Biochemist: The target is an RNA-binding protein from Mycobacteriaceae, possibly just one domain of it, and the binder is a nanobody, numbered sequentially along its chain.

Target: MTDLSRRTHPASRRVIDLATGILMGLRGCSEQEAFNDLVATMHETGSGPDTLAQALIDLVTGSPATSPHHAEAIRQWGRLLPDRATYQSH

Starting nanobody: QVKLEESGGGLVQAGRSLRLSCAASEHIDPGAIMGWFRQAPGKERESVAVIYGYRSLTSYADSVKGRFTISRDNAKKTLYLQMNSLKPEDTAVYYCAADDDDSGEFSSWGQGTQVTVSS

Predicted structure:
């Protein structure tokens, strides 16, 4: 009965979807481009995408850091935040 | 923890194709992220391709874009990597991985399959 007890990853799915949506809003990019951003950051840091997604969520909500890669999230995405936003041409 | 077993590796000439398969012992939620990684001798393991099955999103390392295609067949519990236009620098042990628990990291890994590309 392993399928009946097979876990789902609601936390993983939730954080990936939220982070993707956040990046789409911050960068004005497609869902695919936002996902590419998460994965590229994974390549550079060695982190899992769920961990980085959570770090991004914490960063934009001002929540206490829960990810060991919080500093990497600041380095990768910190300049996109509204408090330090720059005007971008279309 | 799910068991992952890679197959399909081998020796091929540059310019040719291989298809790697990764069989899972149990069903893996489409919302779980799966991927292919590789490690060449003397180098660190690197991500090659990642798939987020819930939204049918894929992402590739720059070195393989346009040549490799990741896909997933949930009914067969199998992840694939189609590798076209192979180059000698693609020579590595290829690993399948899945994020199949709550850790936030890839938690299940296969033992690897060797791909060797000769010029």
């Amino acid at each position: 009965m392993t399928d009946l007890s097979r876990r789902t990853h609601p936390a993983s799915r939730r954080v990936i979807d939220l982070a993707t949506g956040i990046l789409m809003g911050l960068r004005g990019c497609s869902e695919q481009e936002a996902f590419n951003d998460l994965v590229a950051t994974m390549h550079e840091t060695g982190s899992g995408p769920d961990t980085l997604a959570q770090a991004l969520i914490d960063l934009v909500t001002g929540s206490p850091a829960t990810s060991p890669h919080h500093a990497e999230a600041i380095r990768q995405w910190g300049r996109l935040l509204p408090d330090r936003a720059t005007y971008q041409s279309h | 923890q799910v068991k992952l077993e890679e197959s399909g590796g081998g020796l091929v000439q540059a310019g040719r194709s291989l298809r790697l398969s990764c069989a899972a012992s149990e069903h893996i939620d489409p919302g779980a992220i799966m991927g292919w990684f590789r490690q060449a001798p003397g180098k660190e393991r690197e991500s090659v391709a990642v798939i987020y099955g819930y939204r049918s999103l894929t992402s590739y390392a720059d070195s393989v874009k346009g040549r490799f295609t990741i896909s997933r067949d949930n009914a067969k519990k199998t992840l694939y990597l189609q590798m076209n236009s192979l180059k000698p620098e693609d020579t590595a042990v290829y690993y399948c991985a899945a994020d199949d628990d709550d850790s936030g990291e890839f938690s299940s890994w296969g033992q690897g399959t060797q791909v060797t590309v000769s010029s």

Where is the site?

Structural biologist: Mostly on helices, around target residues Ser12 to Asp17, Glu31 to Glu44, and Pro49 and Asp50. Every structure and outcome here is computed, not measured.

Biochemist: Each mutant builds on the incumbent, the best design so far. Does I33L, in CDR1, disrupt association with the target?

Structural biologist: No, predicted association is about the same. Leucine keeps isoleucine's contacts with target Ile16 and Pro49, and also reaching Phe35 brings no clear benefit. The starting design stays.

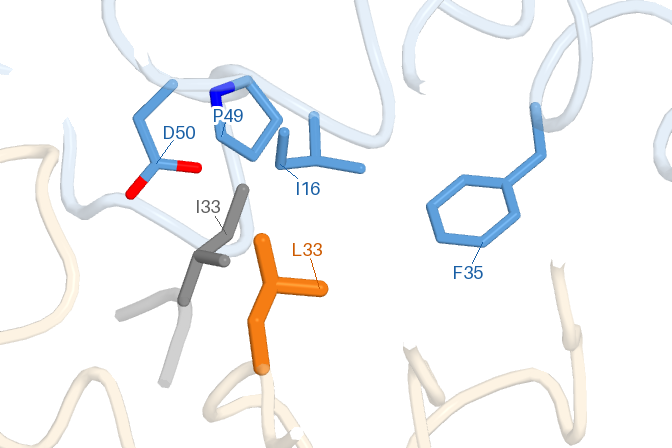
I33L beside target Ile16, Phe35 and Pro49, with the old side chain gray, the new one orange and target residues blue. Only one of the repeated predictions is pictured each time, with dashes for its possible hydrogen bonds; the text counts only contacts that most of the models share.

Biochemist: Would I33L/Y54I/F106W count as affinity-maturing?

Structural biologist: Yes, predicted affinity matures, making this the incumbent. The binder repositions: Ile54 in CDR2 gives up tyrosine's contact with target Arg13, and Trp106 in CDR3 only grazes target Met42 and Pro49. Meanwhile, binder Val50 settles against target Phe35 and Met42, and binder Tyr52 against target Arg13. That repacking may explain the gain, but no single edit can take credit.

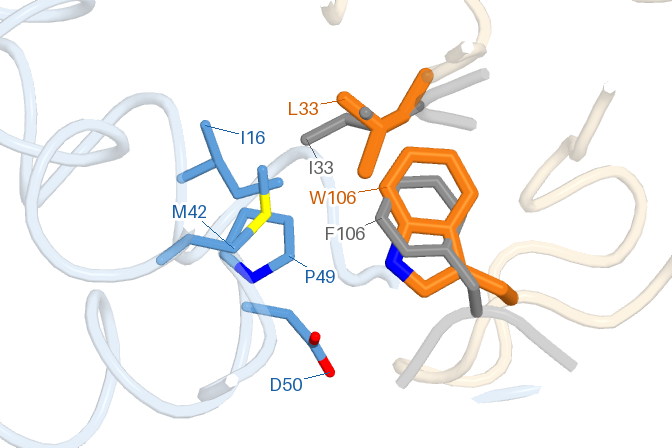
I33L and F106W near target Ile16, Met42 and Pro49.

Biochemist: Is L33A/D99G better, worse or the same?

Structural biologist: Much worse, by prediction. Binder Leu33 rests against target Pro49, and Asp99 in CDR3 hydrogen-bonds to target Ser12. The smaller replacements keep neither contact, and the binder moves.

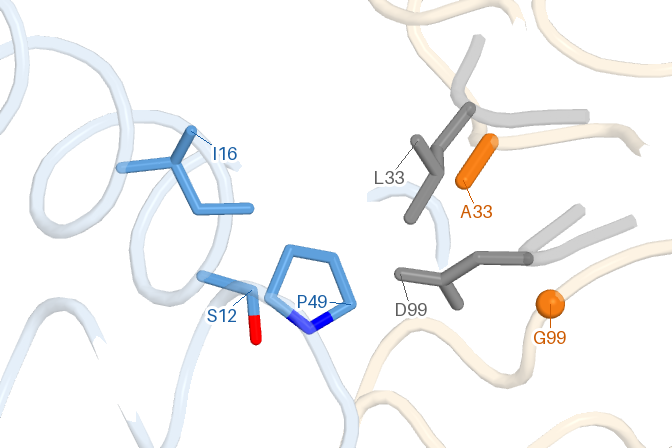
L33A and D99G near target Ser12, Ile16 and Pro49.

Biochemist: Is it true that S59Q/D102W leaves binding unaffected?

Structural biologist: No, predicted binding drops sharply. Gln59 in CDR2 lacks serine's hydrogen bond to target His43. In CDR3, Trp102 trades aspartate's hydrogen bonds and salt bridge at target Ser12 and Arg13 for packing against Thr8 and Pro10. Either polar loss could matter.

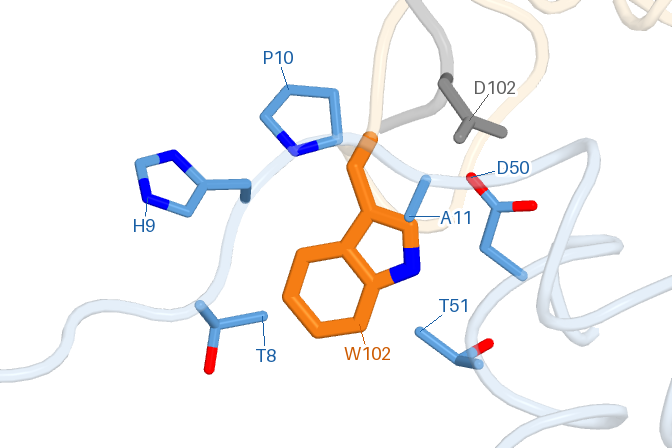
D102W near target Thr8, Pro10 and Ala11, with the old binder overlaid on the new pose.

Biochemist: True or false: V50T/R55H/G104E favors binding.

Structural biologist: False; it is predicted to disfavor binding strongly. In CDR2, the more polar Thr50 leaves target Phe35 and Met42 for Val39, while His55 reduces arginine's salt bridge with target Glu31 to a hydrogen bond. Glu104 in CDR3 finds no lasting partner. The blame can't be apportioned.

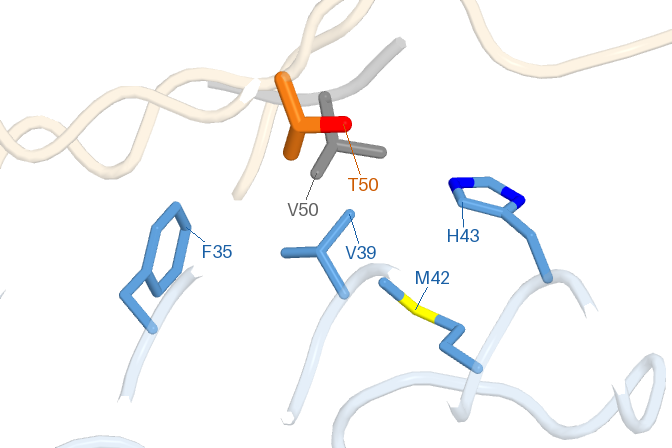
V50T among target Phe35, Val39 and Met42.

Biochemist: Tell me whether L57Q/D99S affects binding.

Structural biologist: It seems to: modelled binding weakens greatly. Gln57 in CDR2 keeps leucine's neighbors, target Glu31, Gln32 and Phe35, though an amide may suit that aromatic ring less. Ser99 loses aspartate's hydrogen bond to target Ser12, and binder Asp102 loses its bonds to the nearby target backbone.

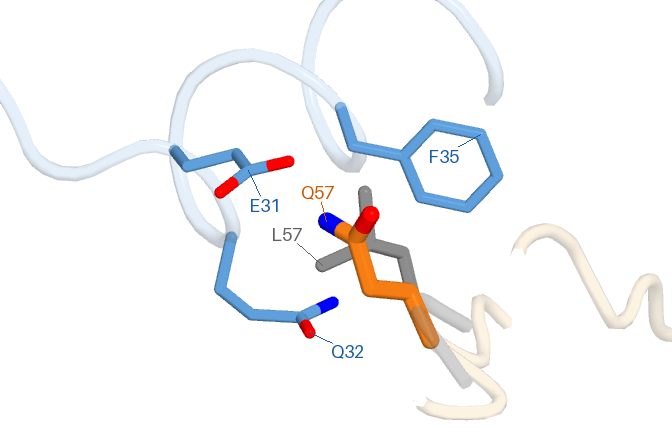
L57Q beside target Glu31, Gln32 and Phe35.

Biochemist: Does Y52W, in CDR2, disrupt association?

Structural biologist: Yes, predicted association is severely disrupted. Tyrosine fits against target Arg13, Ile16, Asp17 and Phe35, hydrogen-bonding to Asp17 and the Arg13 backbone. Tryptophan is bulkier and lacks the hydroxyl, a plausible cause, though this mutant can't be placed reliably.

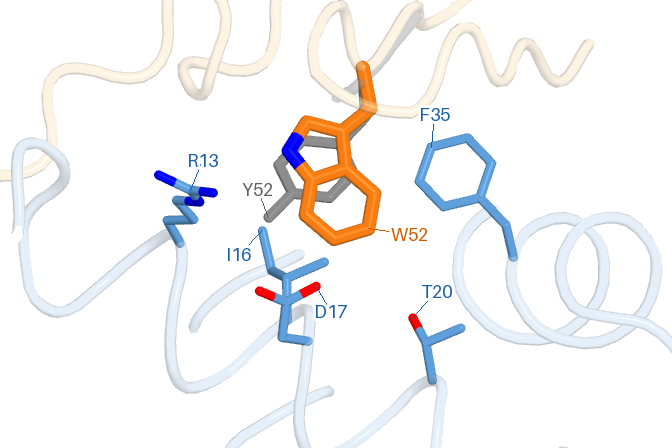
Y52W near target Arg13, Ile16, Asp17 and Phe35.

Biochemist: Would S59I/D102M mature affinity?

Structural biologist: No, predicted affinity erodes badly. Hydrophobic side chains replace those bonding to target His43, Ser12 and Arg13. The modelled complex is too uncertain to show what they do instead.

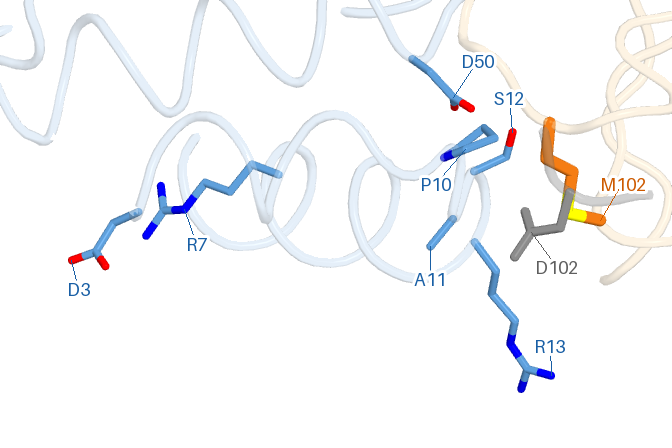
D102M near target Ala11, Ser12 and Arg13.

Biochemist: How does Y52R/L57Y/S107G compare with the incumbent?

Structural biologist: It is predicted to be far worse, with no trustworthy arrangement. Binder Tyr52 and Leu57 both normally touch target Phe35, whereas Ser107 in CDR3 has no regular partner, so I suspect the CDR2 edits.

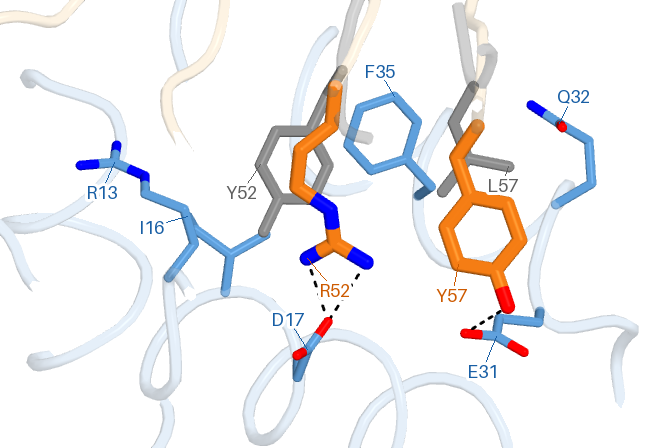
Y52R and L57Y near target Arg13, Asp17, Gln32 and Phe35.

Biochemist: Would D99F leave binding unaffected?

Structural biologist: No, predicted binding rises, and this becomes the incumbent. Phenylalanine exchanges the hydrogen bond to target Ser12 for packing against Ser12, Pro49 and Asp50. A neutral ring probably suits proline and a neighboring acid better than aspartate does. Binder Asp102 loses its bonds to the target backbone here too, so those are evidently dispensable in this setting.

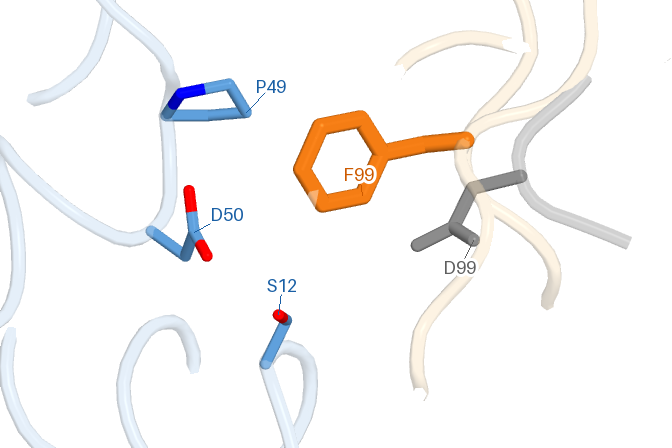
D99F beside target Ser12, Pro49 and Asp50, with the old binder overlaid on the new pose.

Biochemist: True or false: V50A favors binding.

Structural biologist: False; the prediction is weaker binding. Valine nestles against target Phe35 and Met42, while alanine only brushes Met42 and His43, presumably leaving that hydrophobic patch underfilled.

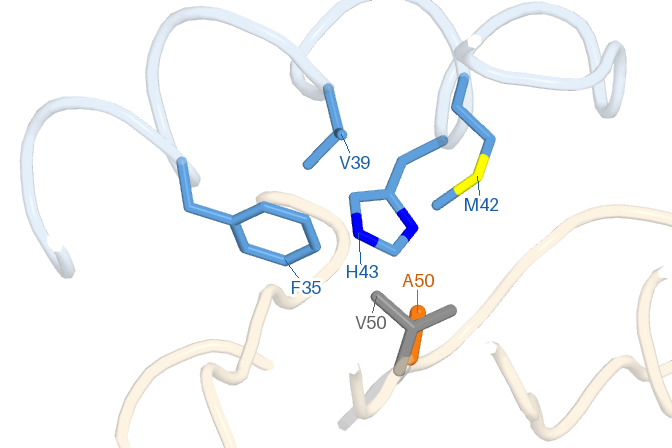
V50A near target Phe35, Met42 and His43.

Biochemist: Does R55G/D101Y affect binding?

Structural biologist: It seems to: predicted binding weakens. Gly55 forfeits the salt bridge to target Glu31. In CDR3, Tyr101 lies against target Ser12, Arg13 and Ile16 but loses aspartate's hydrogen bonds to the backbone there. Both losses may contribute.

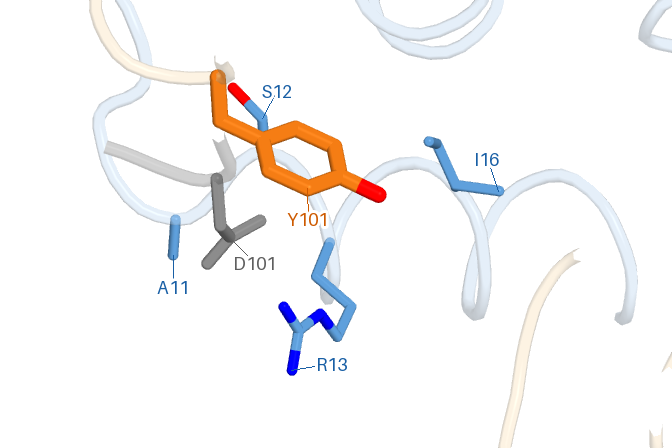
D101Y near target Ser12, Arg13 and Ile16.

Biochemist: Does S107G alone disrupt association?

Structural biologist: No, predicted association is essentially unaffected, so the incumbent stays. Neither serine nor glycine engages the target consistently, which supports suspecting CDR2 in the earlier Y52R/L57Y/S107G mutant.

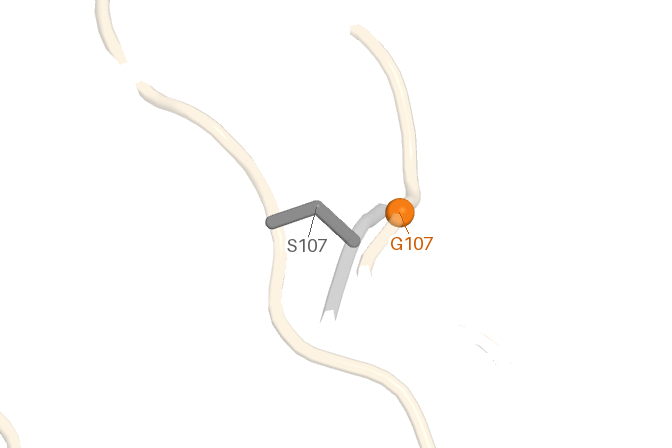
S107G, with no target residue close enough to draw.

Biochemist: Is D102S an affinity-maturing edit?

Structural biologist: No, predicted affinity stays flat, and it isn't kept. In this incumbent, binder Asp102 merely skims target Leu4, and serine skims His9. Binder Asp101 now holds the backbone of target Ser12 and Arg13.

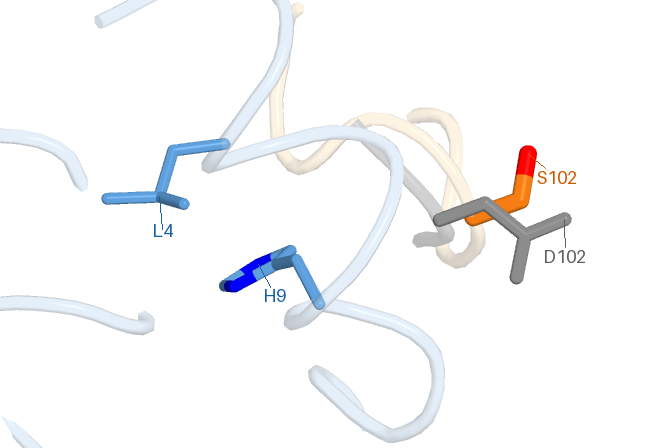
D102S near target Leu4 and His9.

Biochemist: Is Y52Q better, worse or the same?

Structural biologist: Far worse, according to the prediction. Glutamine retains only the contact with target Phe35, losing Arg13, Ile16 and Asp17. Being able to hydrogen-bond is apparently insufficient without tyrosine's shape and reach.

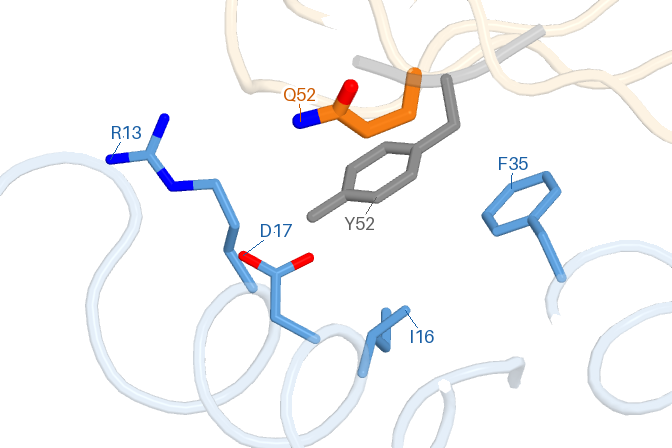
Y52Q near target Arg13, Ile16, Asp17 and Phe35.

Biochemist: Is it true that G104D/E105Q leaves binding unaffected?

Structural biologist: No, predicted binding drops. Binder Gly104 sits lightly against target Asp50, so aspartate brings like charges together, a likely penalty. Binder position 105 has no persistent contact either way, but neither edit is isolated.

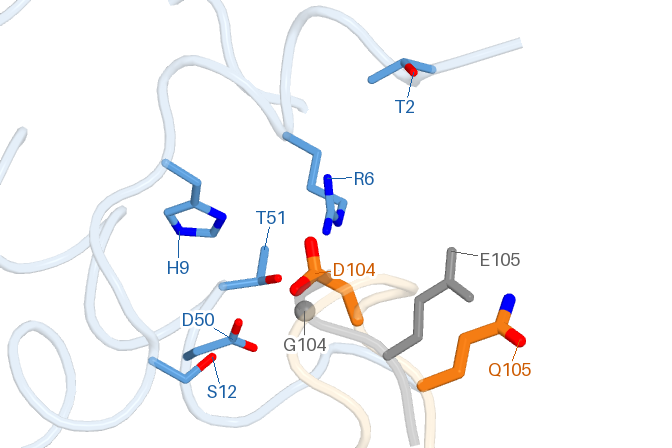
G104D and E105Q near target His9, Ser12, Asp50 and Thr51.

Biochemist: True or false: S56K/S59R/F99Y favors binding.

Structural biologist: False; predicted binding falls steeply. Arg59 abandons serine's hydrogen bonds to target Asn36 and His43 to lie against Val39 and Ala40. Lys56 in CDR2 holds nothing, while Tyr99 keeps its ring by target Pro49 and adds a hydrogen bond to Asp50. S59R is the likeliest culprit, though unproven.

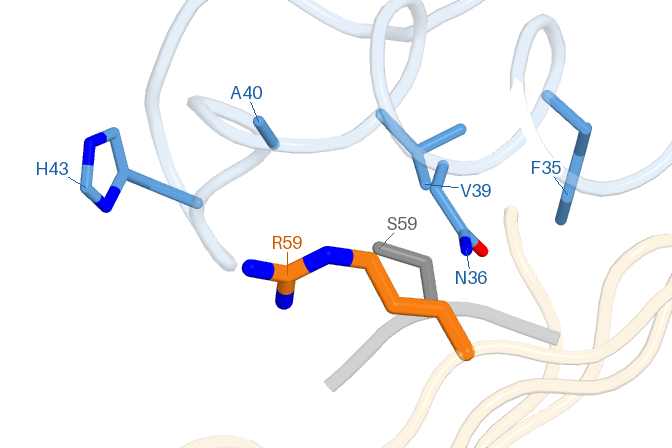
S59R near target Asn36, Val39, Ala40 and His43.

Biochemist: Tell me whether A32S/T58F affects binding.

Structural biologist: It seems to: predicted binding improves, giving a new incumbent. Phe58 in CDR2 keeps threonine's backbone hydrogen bond to target Gln32 and adds packing against it. Ser32 in CDR1, like alanine, only grazes target Arg13. The ring may supply the gain, but the edits come together.

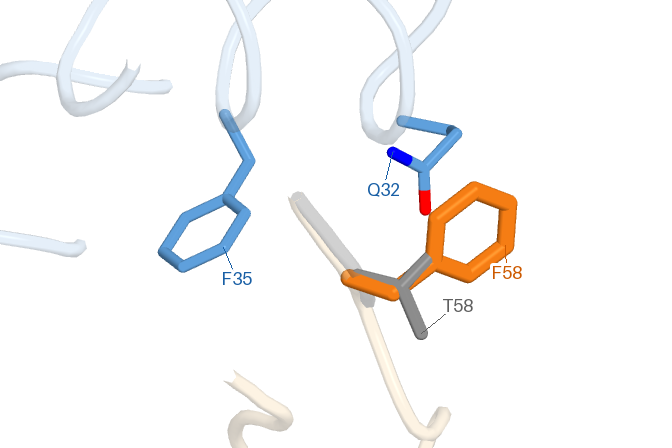
T58F beside target Gln32 and Phe35.

Biochemist: Does Y52H/F99W/D101E disrupt association?

Structural biologist: Yes, predicted association suffers greatly. The edits disturb binder Tyr52 at target Asp17, binder Phe99 at target Pro49, and binder Asp101 at target Ser12. No dependable structure emerges to separate their effects.

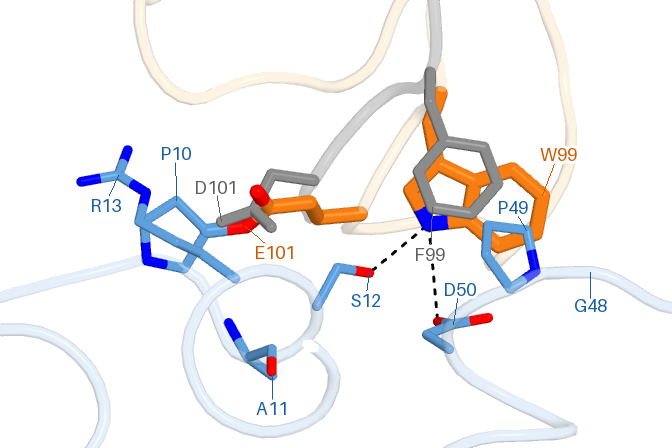
D101E and F99W near target Ser12, Arg13, Pro49 and Asp50.

Biochemist: Which design comes out best?

Structural biologist: The one carrying A32S/I33L/Y54I/T58F/D99F/F106W. It is predicted to bind far better than the start, with a confidently modelled interface.

Final nanobody: QVKLEESGGGLVQAGRSLRLSCAASEHIDPGSLMGWFRQAPGKERESVAVIYGIRSLFSYADSVKGRFTISRDNAKKTLYLQMNSLKPEDTAVYYCAAFDDDSGEWSSWGQGTQVTVSS

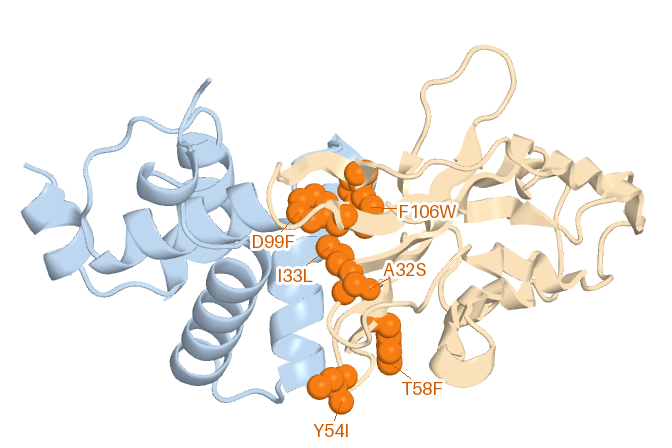
The final complex, with the target pale blue, the binder pale orange and side chains differing from the start as orange spheres.

Biochemist: So what does this target want?

Structural biologist: The predictions favor hydrophobic packing held in place by well-fitted polar contacts. For packing, they favor binder Val50 and Leu57 around target Phe35, binder Leu33 and Phe99 at target Pro49, and probably binder Phe58 against target Gln32. Binder Tyr52 does both jobs, covering target Ile16 and Phe35 while bonding to Asp17; every mutant replacing it fares far worse.

On the polar side, they favor a small serine at binder 59 for target Asn36 and His43, arginine at 55 for target Glu31, and aspartate at 101 for the target's Ser12 and Arg13 backbone, although that evidence comes from combined edits. Binder positions 102 and 107 tolerate the small replacements tried once Phe99 is present. The predictions argue against replacing Tyr52 or shrinking Val50 and, less certainly, against enlarging Ser59 or placing an acid beside target Asp50.